# Fitting a minibinder to a YceI-like protein

The starting design is a 64-residue minibinder with three helices and a long loop between the second and third. It lies across several strands of its target, a lipid/polyisoprenoid-binding YceI-like domain-containing protein from Pseudovibrio. The structures and changes in binding described here all come from prediction, not measurement.

Target sequence: MSSFNSLRAAGLLAVSLIVSTPALAMDWTVNSEKSSLSFETTQNGQPLTGTFGTWDAAISLDPNTPETGSIEATISTGSADTGNGQINGTLTSDAWFNSSAYPDAVFSSDEIVATTGNRYEARGTLTIRGISVPLTLPFTLSVEGDEAHATAQVALMRSSFEMGQDISADTVPDKVAVTLDLWATR

Starting binder: DPLEEYLKKLPPELLEVAEEFMRVYKENGGANAFQGLYTIDSSEEEKKLFDKFVELYAEWKKKQ

Computed backbone of the complex, before any changes:
Amino acid sequence: MSSFNSLRAAGLLAVSLIVSTPALAMDWTVNSEKSSLSFETTQNGQPLTGTFGTWDAAISLDPNTPETGSIEATISTGSADTGNGQINGTLTSDAWFNSSAYPDAVFSSDEIVATTGNRYEARGTLTIRGISVPLTLPFTLSVEGDEAHATAQVALMRSSFEMGQDISADTVPDKVAVTLDLWATR
Amino acid sequence: DPLEEYLKKLPPELLEVAEEFMRVYKENGGANAFQGLYTIDSSEEEKKLFDKFVELYAEWKKKQ
Repeated sequence: MSSFNSLRAAGLLAVSLIVSTPALAMDWTVNSEKSSLSFETTQNGQPLTGTFGTWDAAISLDPNTPETGSIEATISTGSADTGNGQINGTLTSDAWFNSSAYPDAVFSSDEIVATTGNRYEARGTLTIRGISVPLTLPFTLSVEGDEAHATAQVALMRSSFEMGQDISADTVPDKVAVTLDLWATR
Repeated sequence: DPLEEYLKKLPPELLEVAEEFMRVYKENGGANAFQGLYTIDSSEEEKKLFDKFVELYAEWKKKQ
């Protein structure tokens, strides 16, 4: 005996379509407002400090497998600011950064390794004025949730990049201290 | 390896200082590194070796 009534199936299964994009947990975005890149030296025995106002880094890093990561930092050499316009102009000149020909200094990692505790090394190459020098950047790293904080302090030799070679080391030392304080999110 | 290529170009006196720095750095928990290694927590020996290298490097470059 056939039914005269069609029964509508209650297909009210609400399927929640949560489309999560693939987690790029290894990709970090620099928070420029919380971060700083600075340098310190002397001129005629007087402290000379500056910051770079424009820089960023392409960072792929899983702290648990750092060997799969990479870092490429790009620093606008024309953004160097010592608080002194004449010194800033000298830093961008041909004898120093030569910023018109080489607007960017670039660090590119070849290898990232964990050392002890929360310490890592980014091994790579720093290019300034078109001169490439190997650089290992030791840094500390802490990660809480989706926020990372890395710090590094290194000393560089400006003569490695042929910077300011007309100025004696007694006036401006060859050694330049560089401090990185980097905050990033994923 | 860019570091190996860099070290090969150094005159013997500079290479000796660089190698001693790398040995001490590794003893202090570093992996393997030279150029640009002067951190807040570097030992006094590491700082002295780096400063010595800087001095010798400057003298070598003046002769070039």

The binder's first helix touches target P134 through Y6, and its second hydrogen-bonds to target E121 through Y25. The loop crosses the strands bearing target T136 and A155, while the third helix rests around target M157. Binder D41 and D51 form salt bridges with target R119 and K175, respectively.

Each design mutates the baseline, the best binder so far.

## The long loop and its neighbors

The first design combines Y25→F, L37→R and D41→I, and predicted affinity is much lower. No reliable pose emerges. The mutations remove the hydroxyl at target E121, put a charge where leucine lay against target T136 and P138, and delete the acid paired with target R119. Any of these could be responsible.

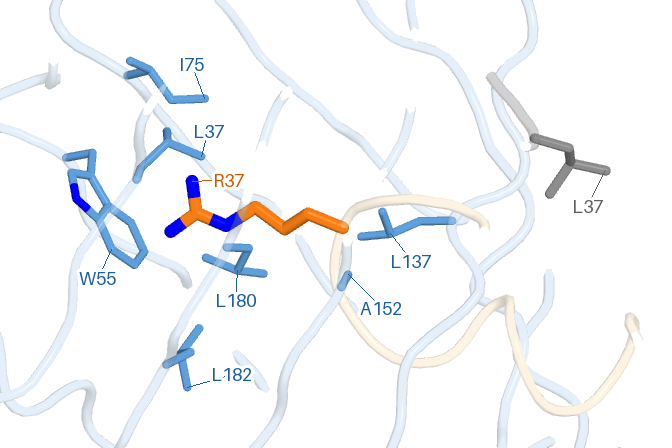
L37→R laid onto the baseline pose near target L37, W55, I75, L137, A152, L180 and L182, with the old side chain gray, the new one orange and target residues blue. The close-ups each come from a single predicted structure, whose polar contacts are dashed; the text goes by what most predictions agree on, which may be fewer bonds.

With Y38→D, predicted affinity is higher. The tyrosine lay against target A155 and K175, whereas the aspartate touches P138 and forms a salt bridge with R119. The loop also resettles: binder Q35 loses its backbone bond to target T136, while L37 and T39 gain backbone bonds to target A155 and Q153. The smaller residue may let the loop pair with this strand. This becomes the baseline.

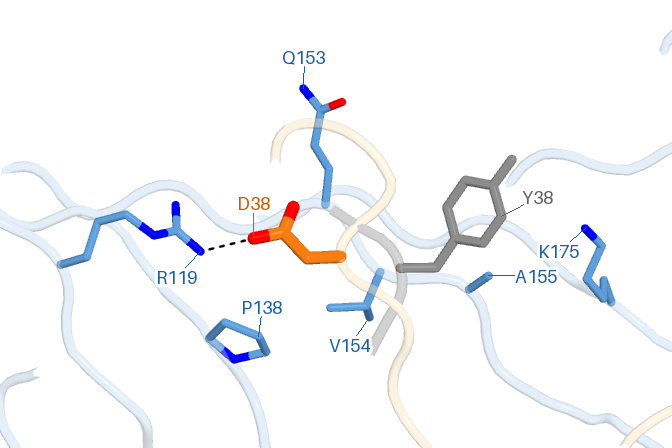
Y38→D with target R119, P138, Q153, V154, A155 and K175.

Next come N32→F, I40→L and F53→Y, which together raise predicted affinity. The asparagine only grazed target R123 and T136. Phenylalanine covers both, reaches E111 and V113, and bonds to E121 through its backbone. Binder L40 and Y53 keep their predecessors' partners, target Q153 and M157. The ring is a plausible source of the gain, though it is not tested alone here. All three mutations carry forward.

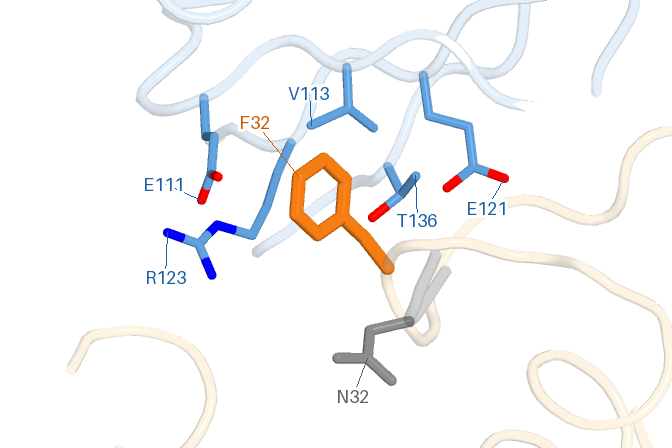
N32→F with target E111, V113, E121, R123 and T136.

F32→D on its own makes predicted affinity much lower. Aspartate merely brushes target R123 and T136, giving up the ring's broad contact. Although this patch is rich in charged residues, their side chains have nonpolar stems, which probably suit an aromatic face better than a short acid.

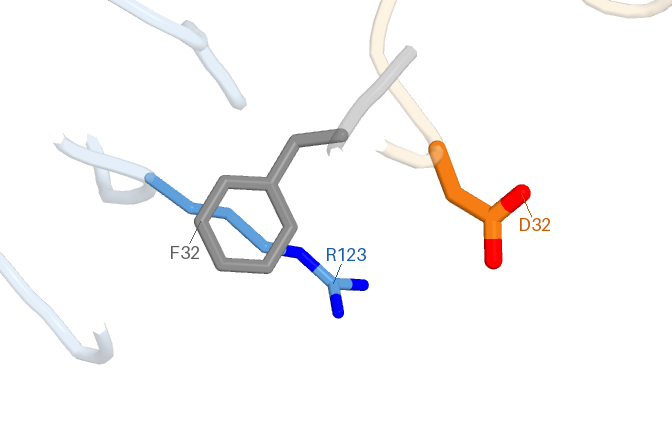
F32→D beside target R123, with the old binder laid onto the new pose.

## The helices and the loop's entrance

Predicted affinity is higher with P2→A, F21→Y and Y57→F. Position 2, in the first helix, still only skims target P134, and position 21, in the second, has no lasting target contact. F57 sits against target M157, S159 and S160, as the tyrosine did. In the loop, binder F34 gains a backbone bond to target T136 and L37 meets target L135, but L37's bond to A155 and D38's salt bridge disappear. These contacts offer no clear explanation. The trio joins the baseline.

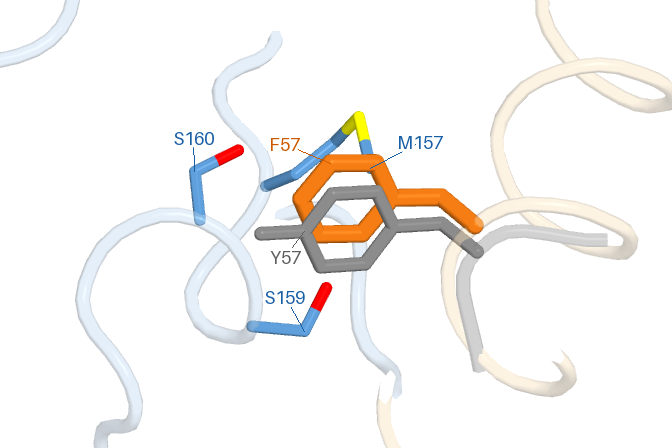
Y57→F with target M157, S159 and S160.

F34→H sends predicted affinity far lower. This loop residue was bonded to target T136 through its backbone, which histidine could also supply, yet the variant has no dependable pose. Perhaps the more hydrophobic phenylalanine helps shape the loop.

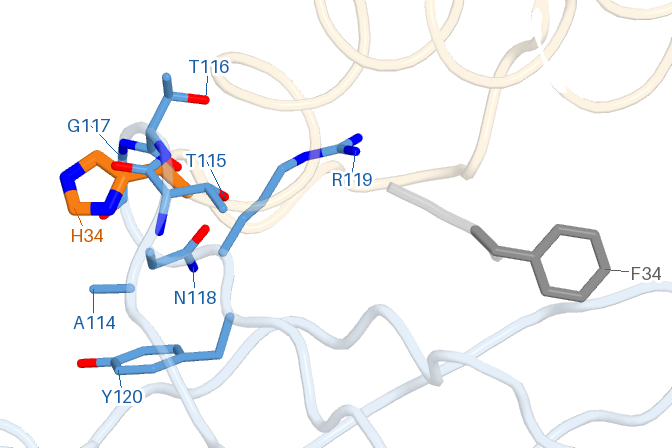
F34→H laid onto the baseline pose, near the target stretch from A114 to Y120.

For Y6→W, F32→E and F57→Q, predicted affinity is also much lower, and the binder cannot be placed with confidence. The design enlarges the ring at target V133 and P134, and swaps the rings at target R123 and M157 for polar side chains. The result fits the earlier trouble with an acid at 32, but the three effects cannot be separated.

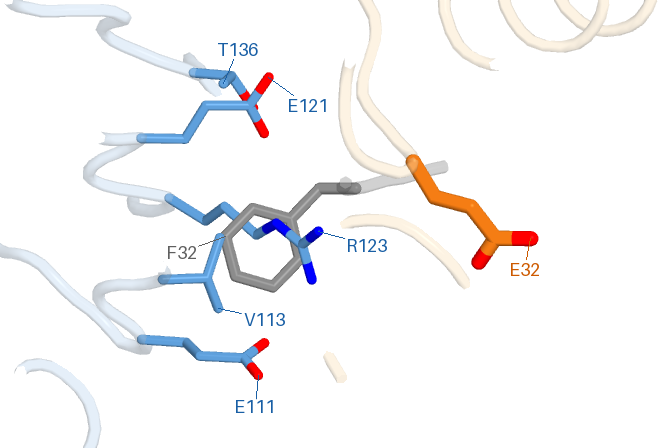
F32→E with target E111, V113, E121, R123 and T136.

Combining Q35→Y, L40→Y and Y53→F lowers predicted affinity. Binder Y35 leaves the glutamine's place at target T136 and P138 to touch V133 and M157 and hydrogen-bond to S160. Y40 still touches target Q153 but lacks the backbone bond leucine made there, and F53 stays on target M157. The bulkier loop residues may disturb backbone pairing.

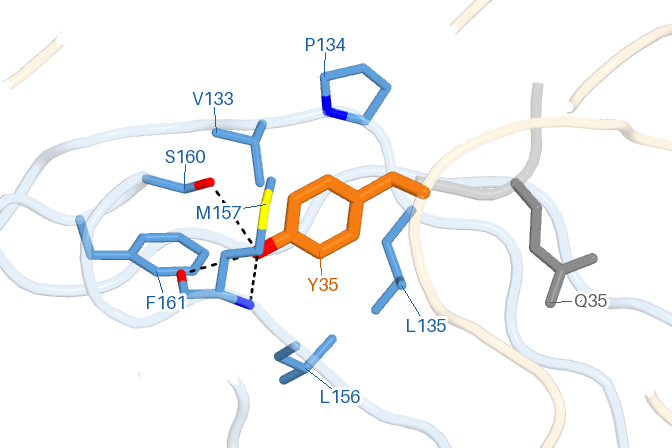
Q35→Y with target V133, P134, L135, L156, M157, S160 and F161.

## Around target E121 and T136

After Y25→E, predicted affinity is much lower. The tyrosine both leaned on and hydrogen-bonded to target E121, while glutamate makes no sustained contact, plausibly because the two acids repel. Binder F32 also slips off target E111 and V113, suggesting that Y25 helps seat it.

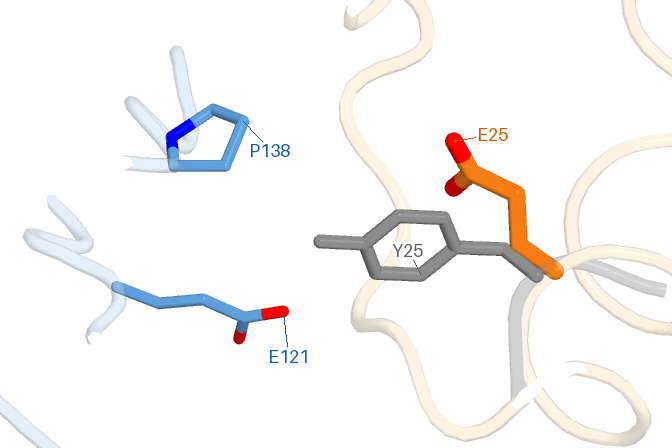
Y25→E with target E121 and P138.

Y6→F, F32→Q and L40→R together give far lower predicted affinity. Binder F6 keeps target P134 but loses V133. Q32 touches target R123 and makes backbone bonds to E121 and T136, yet no longer covers E111 and V113. R40 trades the backbone bond with target Q153 for hydrogen bonds to T151. The new polar contacts apparently do not make up for what is lost.

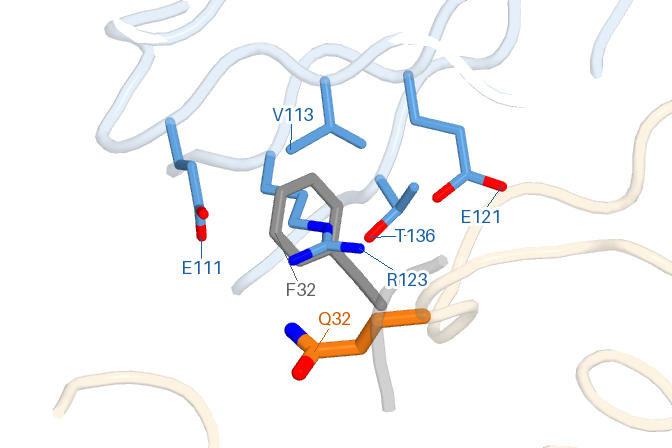
F32→Q with target E111, V113, E121, R123 and T136.

The single mutation Q35→P gives higher predicted affinity. Glutamine touched target T136 and P138 and made a backbone bond with T136, whereas proline has no stable contact at all. Its neighbors adjust: binder F34 settles onto target V133 and P134, and F32 takes over from F34 in bonding to T136. Proline restricts the backbone, so it may hold the loop in a useful shape. This is the new baseline.

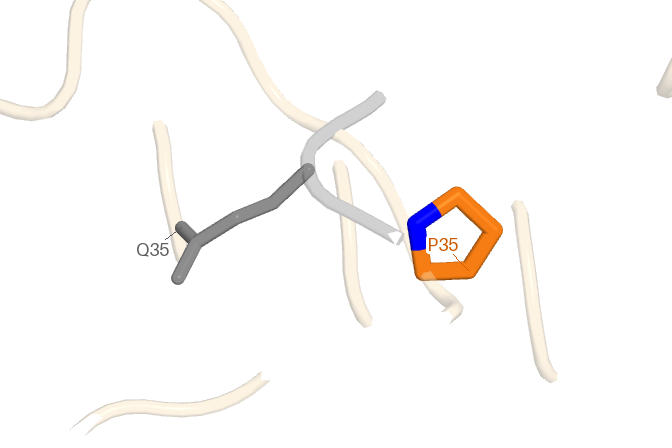
Q35→P, with the old binder laid onto the new pose and no target residue close enough to draw.

## Along target A155, M157 and K175

D38→P leaves predicted affinity much lower. Proline retains the backbone bond that aspartate makes with target A155 in the baseline, and adds contact there. However, binder F34, L37 and V54 lose touch with target V133, P138 and K175, respectively. Those changes seem small for such a drop, so backbone strain or the missing charge may contribute.

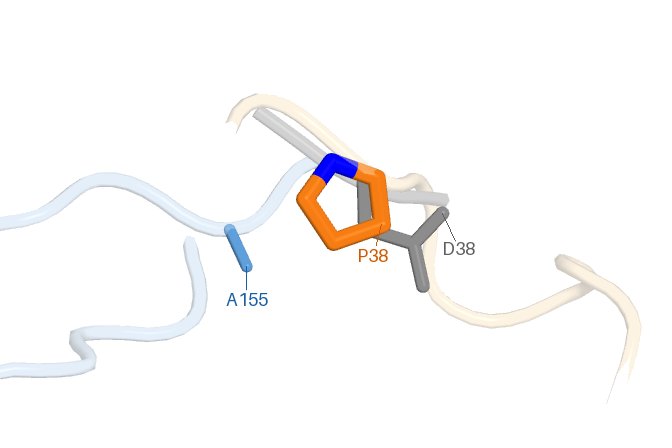
D38→P beside target A155.

Predicted affinity is far lower with D51→H, in the third helix. Aspartate formed a salt bridge with target K175, which a mostly neutral histidine cannot replace, and no convincing pose is found. The charge pair probably helps anchor this helix.

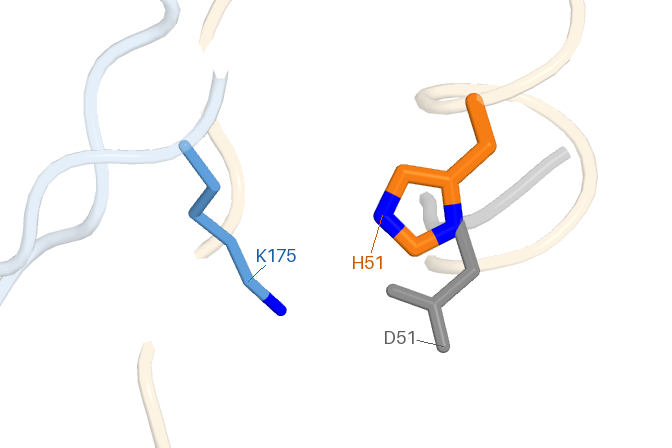
D51→H beside target K175.

G36→E also makes predicted affinity much lower. Glycine sat lightly over target A155, L156 and M157. Glutamate presses on M157 and hydrogen-bonds to S160, but binder L37 loses target L135 and L156, and L40 loses its backbone bond to target Q153. A side chain here seems to displace the loop.

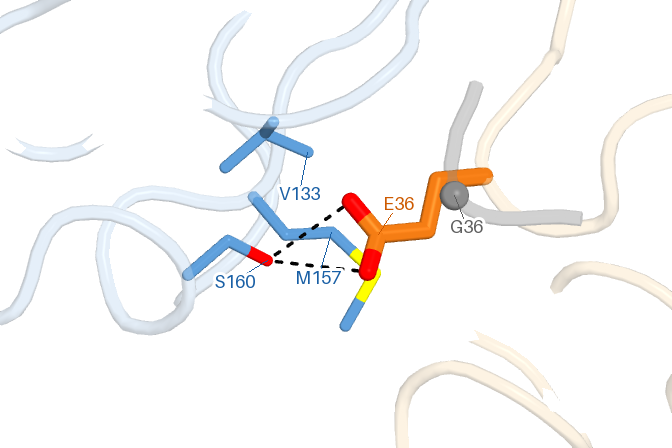
G36→E with target V133, M157 and S160.

With F34→Q, L40→P and D51→T, predicted affinity falls a long way. Binder Q34 exchanges the ring's packing on target V133 and P134 for hydrogen bonds to the L135 and T136 backbone. P40, which has no amide hydrogen, loses the backbone bond to target Q153, and T51 gives up the K175 salt bridge. Each loss could matter.

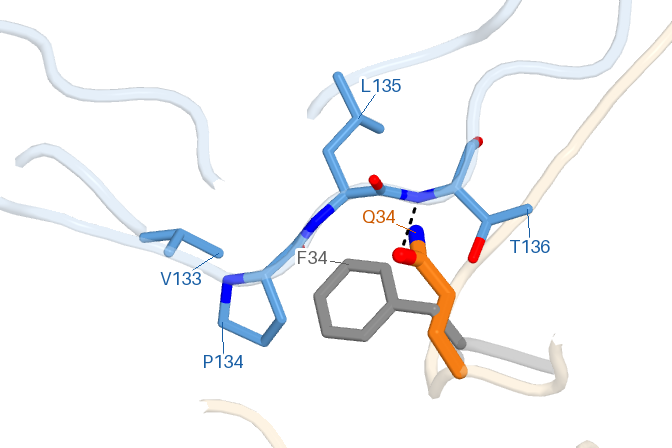
F34→Q with target V133, P134, L135 and T136.

## The whole interface

The best design is the baseline set by Q35→P, which also carries P2→A, F21→Y, N32→F, Y38→D, I40→L, F53→Y and Y57→F. Its predicted affinity is much higher than the starting design's, and its interface is modelled with confidence.

Final binder: DALEEYLKKLPPELLEVAEEYMRVYKENGGAFAFPGLDTLDSSEEEKKLFDKYVELFAEWKKKQ

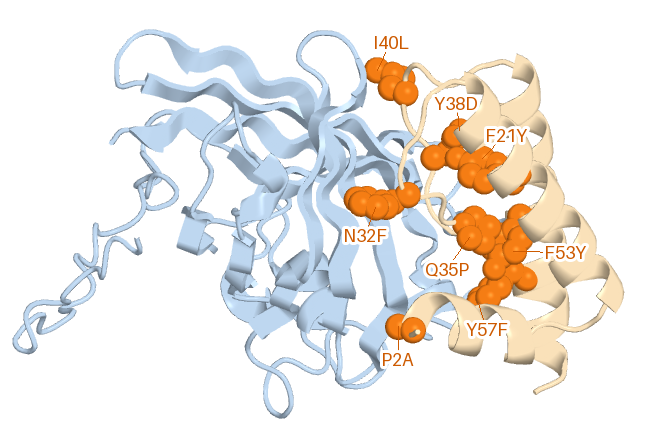
The final complex, with the target pale blue, the binder pale orange and side chains that differ from the start as orange spheres.

Against this target, the predictions favor aromatic residues on the strands: Y25 at target E121, F32 across target E111, V113, R123 and T136, and F34 on target V133 to L135. They favor a loop with proline at 35, glycine at 36 and aspartate at 38, whose backbone pairs with target A155 and Q153 through positions 38 and 40. The D51 salt bridge to target K175 also appears important.

Other contacts persist but are never tested alone. Binder L37 lies among hydrophobic target residues, D41 pairs with target R119, and F50, Y53, V54 and F57 gather around target M157.

The predictions argue against acids at 25, 32 or 36, polar replacements for F32 or F34, proline at 38 and removing the charge at 51. New hydrogen bonds do not appear to pay when they cost ring packing or the loop's fit along the strands.